# A minibinder against [ribosomal protein bS18]-alanine N-acetyltransferase

The target was bacterial [ribosomal protein bS18]-alanine N-acetyltransferase.

Target sequence: MNIRASEETDLARILQIENSVFQNSAWTRAMISDELTLNVDRKTWVIDSNKELVGYCMLRYGPNEVHLVNMAVDPSLQKMGIGKKLLIHFLDNIPKYSSAYLEVKRGNFPAIKLYLNAGFKDISIREGYYPDGEDAIVMCLNK

Starting binder: MKEVKERYYTGAGGVRVRLILDDDEYYGFEAIDPDDPSRIIRERFPKAAGLTREEAAEAAAEFVARGARRPYRA

Folding the sequences together gives this model.
């Protein structure tokens, strides 16, 4: 497996995974395309397996902070530690003295466990944050 | 940050948040979504996290100003 920076030509494959993982909660093509645009305030890491993109994480940068705004793994390849590999790579490539932030559904126990094991801590709860009315847990890791 | 009323705070970007919860476990704040006036954004902060009421108000205002409109998932 190989982790690399995204390319704009990855859009179609990322959308396929996005729609498969998130269904009616998936980001639109325009939103994904915007995250893939080359800009200093954003980065997308992708992971390839057998020359096929199988996962991604999308980041936004601000002063001394980075926000994990989206992450998904091809459902056929889940439970193979791909999410963990992407997360470790992301954390290894953020600036020294940065804070990393994310939101996760309160009921998404596997993702919460993944983030806790990586050193994230829960810091607040956003009530009814998701379209289905579910709360978000806001988590932070300080480098 | 400056306090407009006892229960209101104005943070970065001029975002106003209202203290709606101050119990043994949490501070809770609400704000009107700047992009949708019919939507109320609510966030609560565990006191065990160590933030003062004023620090939690600042964080709540920053989250509203910075990220309220972006879809978030993990």
């Amino acid at each position: 497996m190989n982790i690399r920076a995204s390319e704009e030509t990855d859009l179609a494959r990322i959308l396929q995974i996005e729609n498969s993982v998130f269904q009616n909660s998936a980001w639109t093509r325009a939103m994904i395309s915007d995250e893939l645009t080359l800009n200093v305030d954003r980065k997308t890491w992708v992971i390839d397996s057998n020359k096929e993109l199988v996962g991604y994480c999308m980041l936004r940068y601000g002063p001394n902070e980075v926000h994990l705004v989206n992450m998904a793994v091809d459902p056929s390849l889940q439970k193979m530690g791909i999410g963990k590999k992407l997360l470790i790579h992301f954390l290894d490539n953020i600036p020294k003295y940065s804070s990393a932030y994310l939101e996760v559904k309160r009921g998404n126990f596997p993702a919460i466990k993944l983030y806790l094991n990586a050193g994230f801590k829960d810091i607040s709860i956003r009530e009814g944050y998701y379209p289905d009315g579910e709360d978000a847990i806001v988590m932070c890791l300080n480098k | 940050m400056k306090e407009v009323k006892e229960r209101y705070y104005t943070g970065a970007g001029g975002v106003r948040v209202r203290l709606i919860l101050d119990d043994d476990e949490y501070y809770g704040f609400e704000a009107i979504d700047p992009d949708d006036p019919s939507r109320i954004i609510r966030e609560r902060f565990p006191k065990a996290a160590g933030l003062t009421r004023e620090e939690a108000a600042e964080a709540a205002a920053e989250f509203v100003a910075r990220g309220a409109r972006r879809p978030y998932r993990a």

All structures and changes in binding described here were computed, not measured.

## Strands and C-terminal tail

With R44E and P46W in the binder's strand 4, binding was predicted to be poorer than for the starting design, the initial reference. The mutations reversed a charge and added bulk, but neither design could be placed reliably on the target, so contacts offered no explanation.

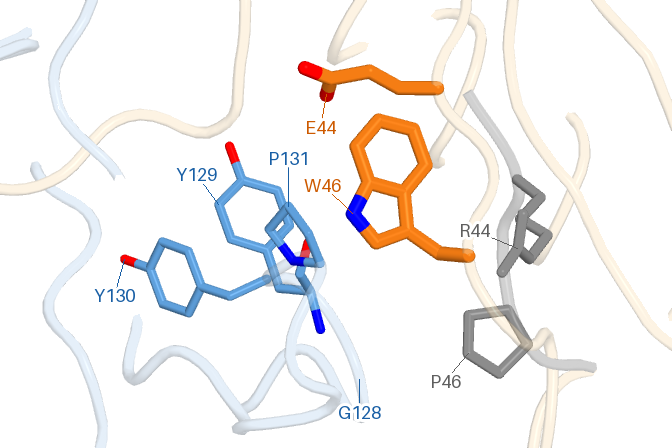
R44E and P46W near target Gly128, Tyr129, Tyr130 and Pro131, with old side chains gray, new ones orange and target residues blue. These views use one predicted model apiece and draw its polar contacts as dashes; some don't hold up in repeat predictions, and the text doesn't count them.

Put simply, R42Q with Y72L made the modelled binder stick less tightly. Strand 4 lost a positive charge and the C-terminal tail an aromatic ring, and the binding mode stayed uncertain.

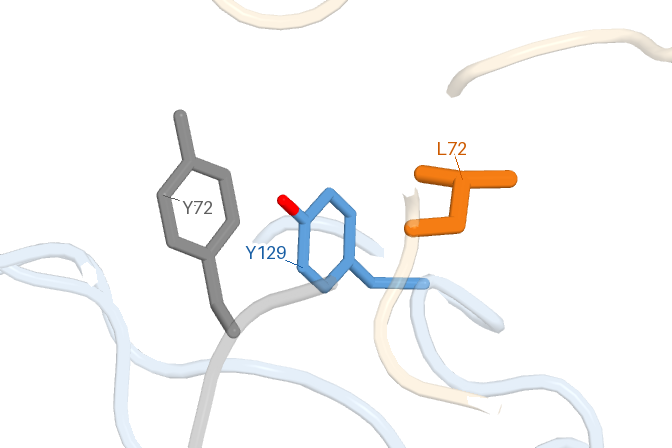
Y72L near target Tyr129, with the old binder overlaid on the new pose.

Introducing R42H and E43V lowered the predicted affinity. Both replaced charged residues in strand 4, again without a dependable complex to interpret.

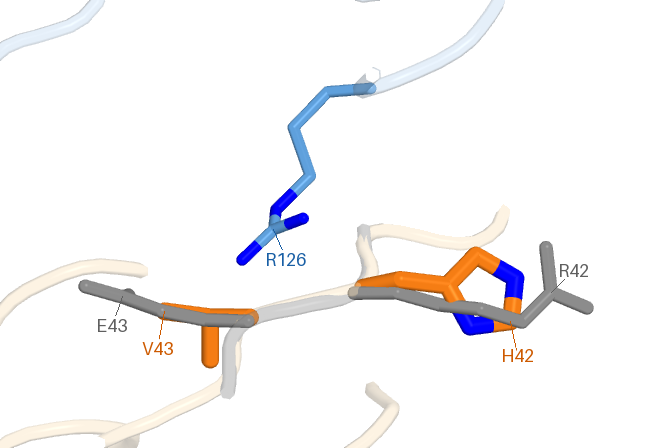
E43V and R42H in an overlay near target Arg126.

The next change, F45Y with Y72L, loosened the computed hold. Strand 4 gained a hydroxyl and the tail an aliphatic side chain, but their partners could not be assigned.

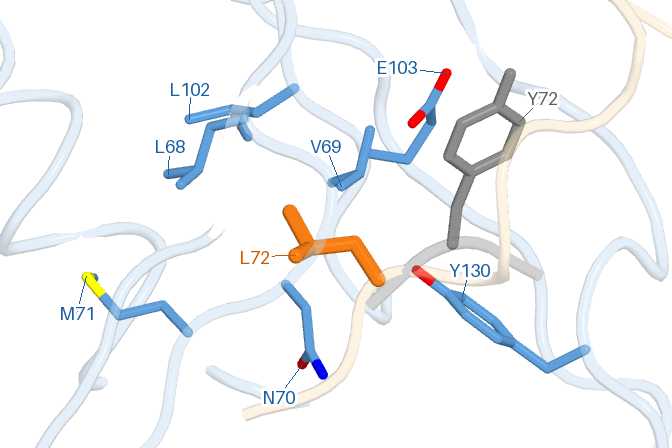
Y72L among target Leu68, Val69, Leu102 and Glu103.

If R44N and R73M were made, binding was expected to be poorer. Neutral residues replaced arginines in strand 4 and the tail, and the binder's placement remained unresolved.

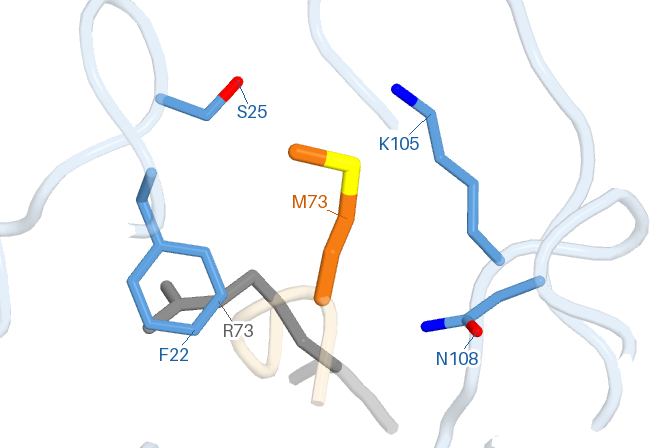
R73M in an overlay near target Phe22, Ser25, Lys105 and Asn108.

Y8F with P71K made the binder stick less tightly in the prediction. Removing a hydroxyl from strand 1 and swapping a rigid tail proline for lysine gave no trustworthy contacts.

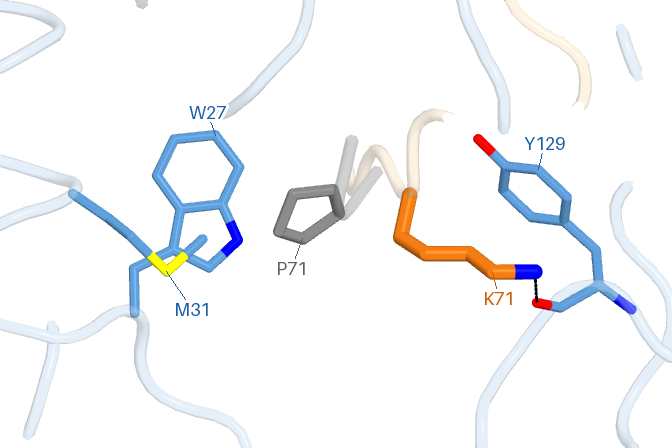
P71K near target Trp27, Met31 and Tyr129.

Introducing R70Y and Y72R into the tail raised the predicted affinity, and this variant became the reference. The binder now took a defined position: its Tyr70 lay against target Arg60 and His67 and hydrogen-bonded to Glu65, while its Arg72 rested on target Tyr129. Exchanging the ring and the charge may have given each a suitable partner, though neither mutation was tested alone.

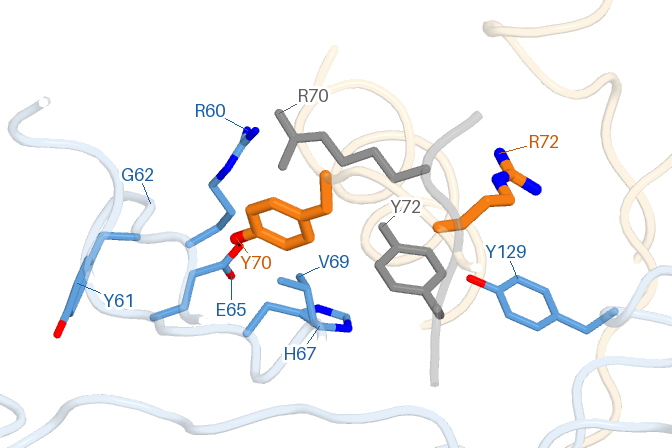
R70Y and Y72R with target Arg60, Glu65, His67 and Tyr129.

## Strand 4 and the helix-tail junction

The effect of P46F with P71H was a far looser computed hold. Binder Pro46 had grazed target Ile123 and Ser124, and binder Pro71 had nestled against target Trp27, Arg60 and Val69. The variant had no reliable placement, leaving the contribution of each mutation unknown.

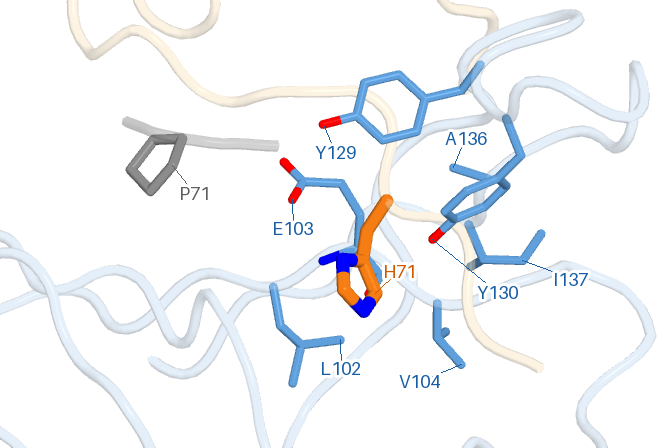
P71H overlaid on the earlier pose, near target Glu103, Tyr129 and Tyr130.

With P46F and A68P, binding was predicted to be far poorer. Binder Ala68 had made no lasting target contact, but it sat in helix 1, which proline could distort. The resulting complex was too uncertain to confirm this.

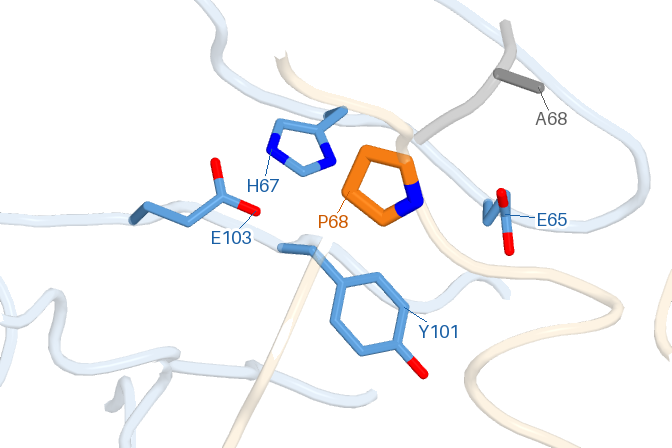
A68P overlaid on the earlier pose, near target Glu65, His67, Tyr101 and Glu103.

Put simply, E43K, R44Y and F45W made the modelled binder stick far less tightly. Binder Glu43 had formed a salt bridge with target Arg126, binder Arg44 had paired with target Glu127 and Asp135, and binder Phe45 had leaned on target Ser124. No clear binding mode survived, plausibly because the complementary charges were gone, although the larger ring may also have mattered.

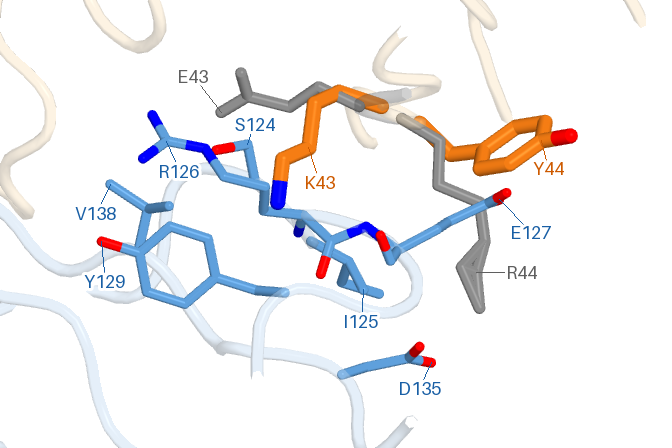
R44Y and E43K overlaid on the earlier pose, near target Arg126, Glu127 and Asp135.

Introducing R66Q and P71H raised the predicted affinity, and both were carried forward. In helix 1, binder Arg66 had touched target Tyr101 and formed a salt bridge with Glu65, whereas its replacement had no steady partner. Binder His71 traded the proline's packing for contact with target Tyr129, Tyr130 and Pro131. Its backbone hydrogen-bonded to target Trp27, and its side chain to the backbone of target Tyr129.

The binder also shifted, moving its Tyr70 from target Arg60 and His67 to Met31, and its Arg72 from target Tyr129 to Val69 and Glu103. Histidine can both pack and hydrogen-bond, which may have suited this arrangement, but its earlier result alongside P46F suggested that context mattered.

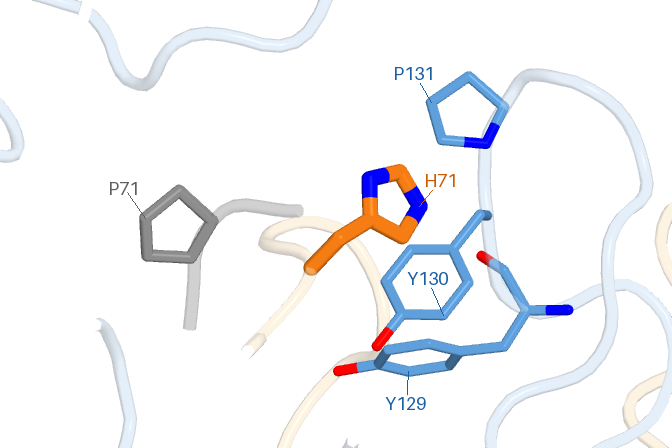
P71H in an overlay with target Tyr129, Tyr130 and Pro131.

## Around binder position 46

P46F with A68P, applied to the updated reference, left the computed hold far looser. Binder Pro46 had still only brushed the target, and Ala68 had no regular partner. The binder again lost its defined position, consistent with a disturbed helix.

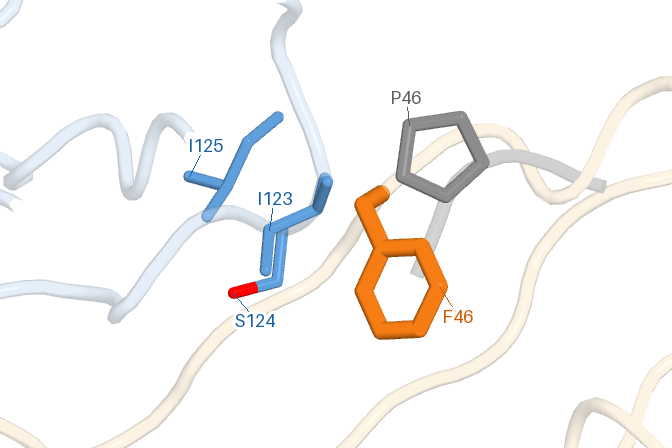
P46F overlaid on the earlier pose, beside target Ile123, Ser124 and Ile125.

If R42W, P46L and A49E were made, binding was expected to be far poorer. Binder Arg42 had shared a backbone hydrogen bond with target Glu127, and binder Ala49, in a loop, had rested on target Ile123. A charge beside that nonpolar side chain may have been costly, but the variant could not be placed well enough to tell.

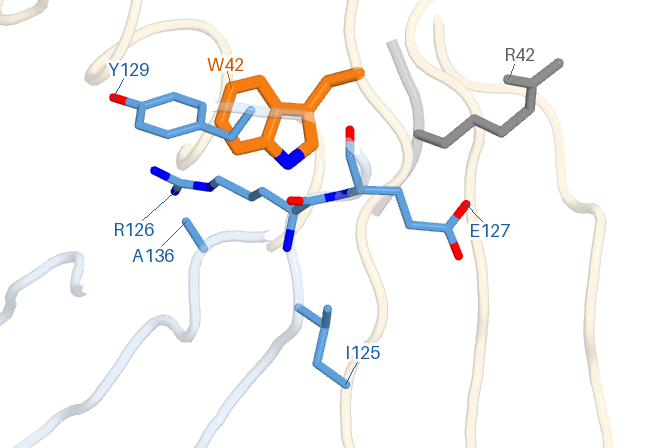
R42W overlaid on the earlier pose, near target Arg126, Glu127 and Tyr129.

E3R with P46F made the binder stick far less tightly in the prediction. Binder Glu3, in a loop near the N-terminus, had no persistent target contact, and Pro46 had only glancing ones. The variant's binding mode was uncertain, and contacts did not explain the drop.

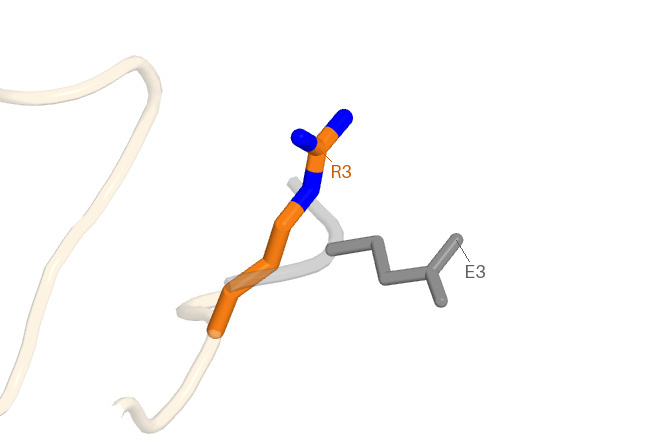
E3R overlaid on the earlier pose, with no target residue close enough to draw.

## The sheet and the tail

Introducing Y26E, Y70P and A74V greatly lowered the predicted affinity. In strand 3, binder Glu26 lost the tyrosine's light touch on target Ile125. Binder Pro70 gave up target Met31 and only skimmed Tyr129. Binder Val74 kept the alanine's packing against target Leu68, Leu102 and Tyr115 and added Asn70 and Met71.

Although binder Arg72 gained a salt bridge with target Glu103, binder Arg73 lost its backbone hydrogen bonds to target Val69 and Met71. A stiffer, bulkier tail may have fitted less well along the target backbone.

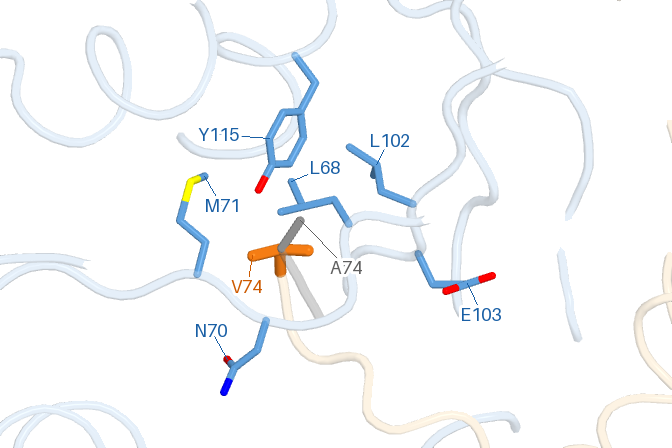
A74V among target Leu68, Asn70, Met71, Leu102 and Tyr115.

The effect of Y26H with H71Q was a far looser computed hold. Binder position 26 again lost touch with target Ile125. Binder Gln71 merely brushed target Trp27 and Met31, without the histidine's hydrogen bonds or ring packing, and binder Arg73 left target Tyr130. These losses probably outweighed the salt bridge that again formed between binder Arg72 and target Glu103.

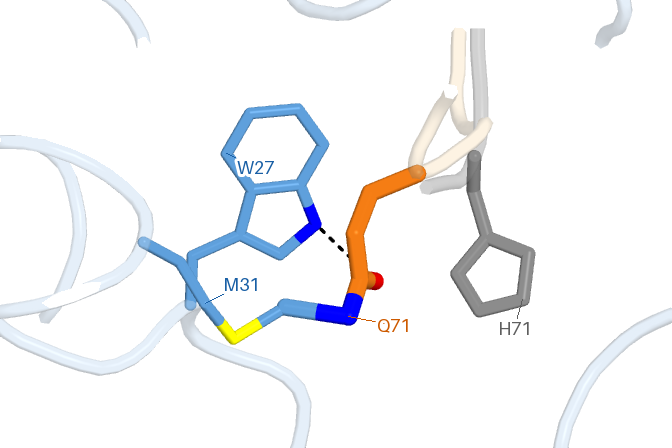
H71Q in an overlay near target Trp27 and Met31.

With G13D, I32P and P46F, binding was predicted to be better, and this variant became the reference. Binder positions 13, in a loop, and 32, in strand 3, had no steady target contact before or after. Where proline had hardly reached the target, binder Phe46 lay along target Asp122 through Ile125 and formed a backbone hydrogen bond with Ile123. Binder Phe45 also reached that isoleucine, and binder Arg72 gained the salt bridge to target Glu103. Meanwhile, binder His71 and Arg73 left target Tyr130, and binder Ala74 lost its backbone bond to target Glu103.

Phenylalanine offers a broad ring and the backbone NH that proline lacks, which could favor longer strand pairing. Yet every earlier variant containing P46F had fared far worse, so any benefit apparently depended on the accompanying mutations.

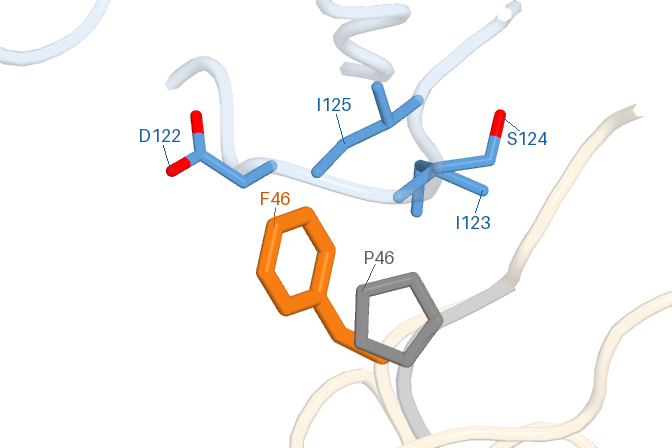
P46F beside target Asp122, Ile123, Ser124 and Ile125.

Put simply, R42Y with R73A made the modelled binder stick far less tightly. Binder Tyr42 preserved the arginine's contacts with target Glu127. Binder Arg73 had formed a salt bridge with target Glu18, lain against Phe22 and Trp27, and hydrogen-bonded to the backbones of Ser25 and Val69. The alanine instead sat by target Leu68 and Tyr115, bonded to the backbone of Glu103, while binder Arg72 lost its packing on target Val69 and Glu103. Removing binder Arg73 seemed the likelier cause, though it was not isolated.

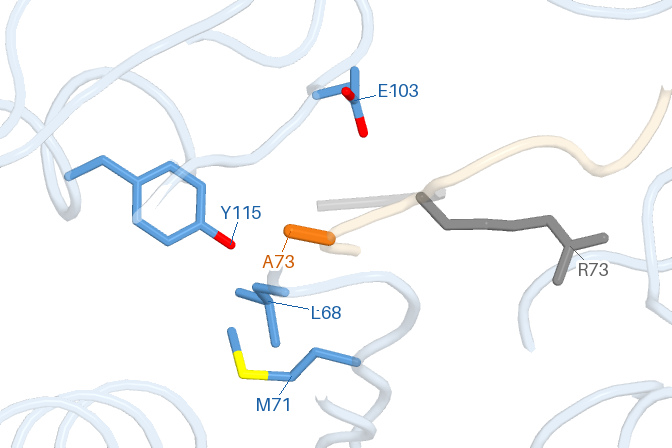
R73A in an overlay near target Leu68, Met71, Glu103 and Tyr115.

## The whole interface

The best design carried G13D, I32P, P46F, R66Q, R70Y, P71H and Y72R. It was predicted to bind far better than the start, with a confidently modelled interface.

Final binder: MKEVKERYYTGADGVRVRLILDDDEYYGFEAPDPDDPSRIIRERFFKAAGLTREEAAEAAAEFVAQGARYHRRA

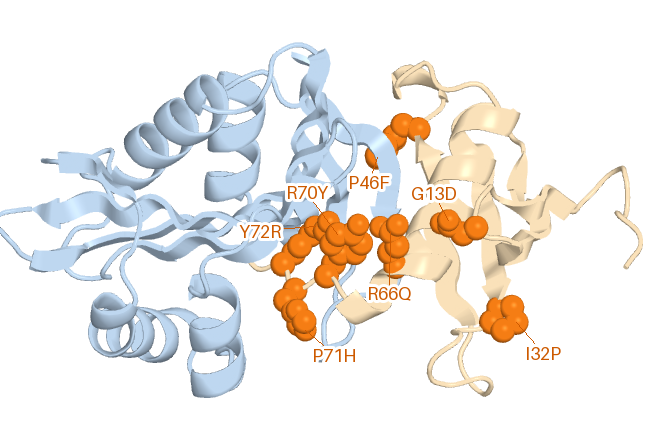
The final complex, with the target pale blue, the binder pale orange and side chains that differ from the start as orange spheres.

The predictions favored a binder whose strand 4 paired, backbone to backbone, with target Ile123 through Glu127. Along it they favored an acid at binder position 43 facing target Arg126, a base at 44 facing target Glu127, and phenylalanines at 45 and 46, the latter only in company with G13D and I32P. Nearby, binder Ala49 offered a small nonpolar surface to target Ile123, and binder Phe63 covered target Arg126 and Tyr129.

In the binder's tail, they favored tyrosine at 70 and histidine at 71, although neither was among the final model's main contacts. Those came from Arg72 pairing with target Glu103, Arg73 reaching target Glu18, Phe22 and Trp27, and a small Ala74 against target Leu68 and Tyr115.

The predictions disfavored combinations that removed the charges at binder positions 43, 44 or 73, or placed proline at 68 or 70. Since every variant combined mutations, these preferences for individual positions remained inferences.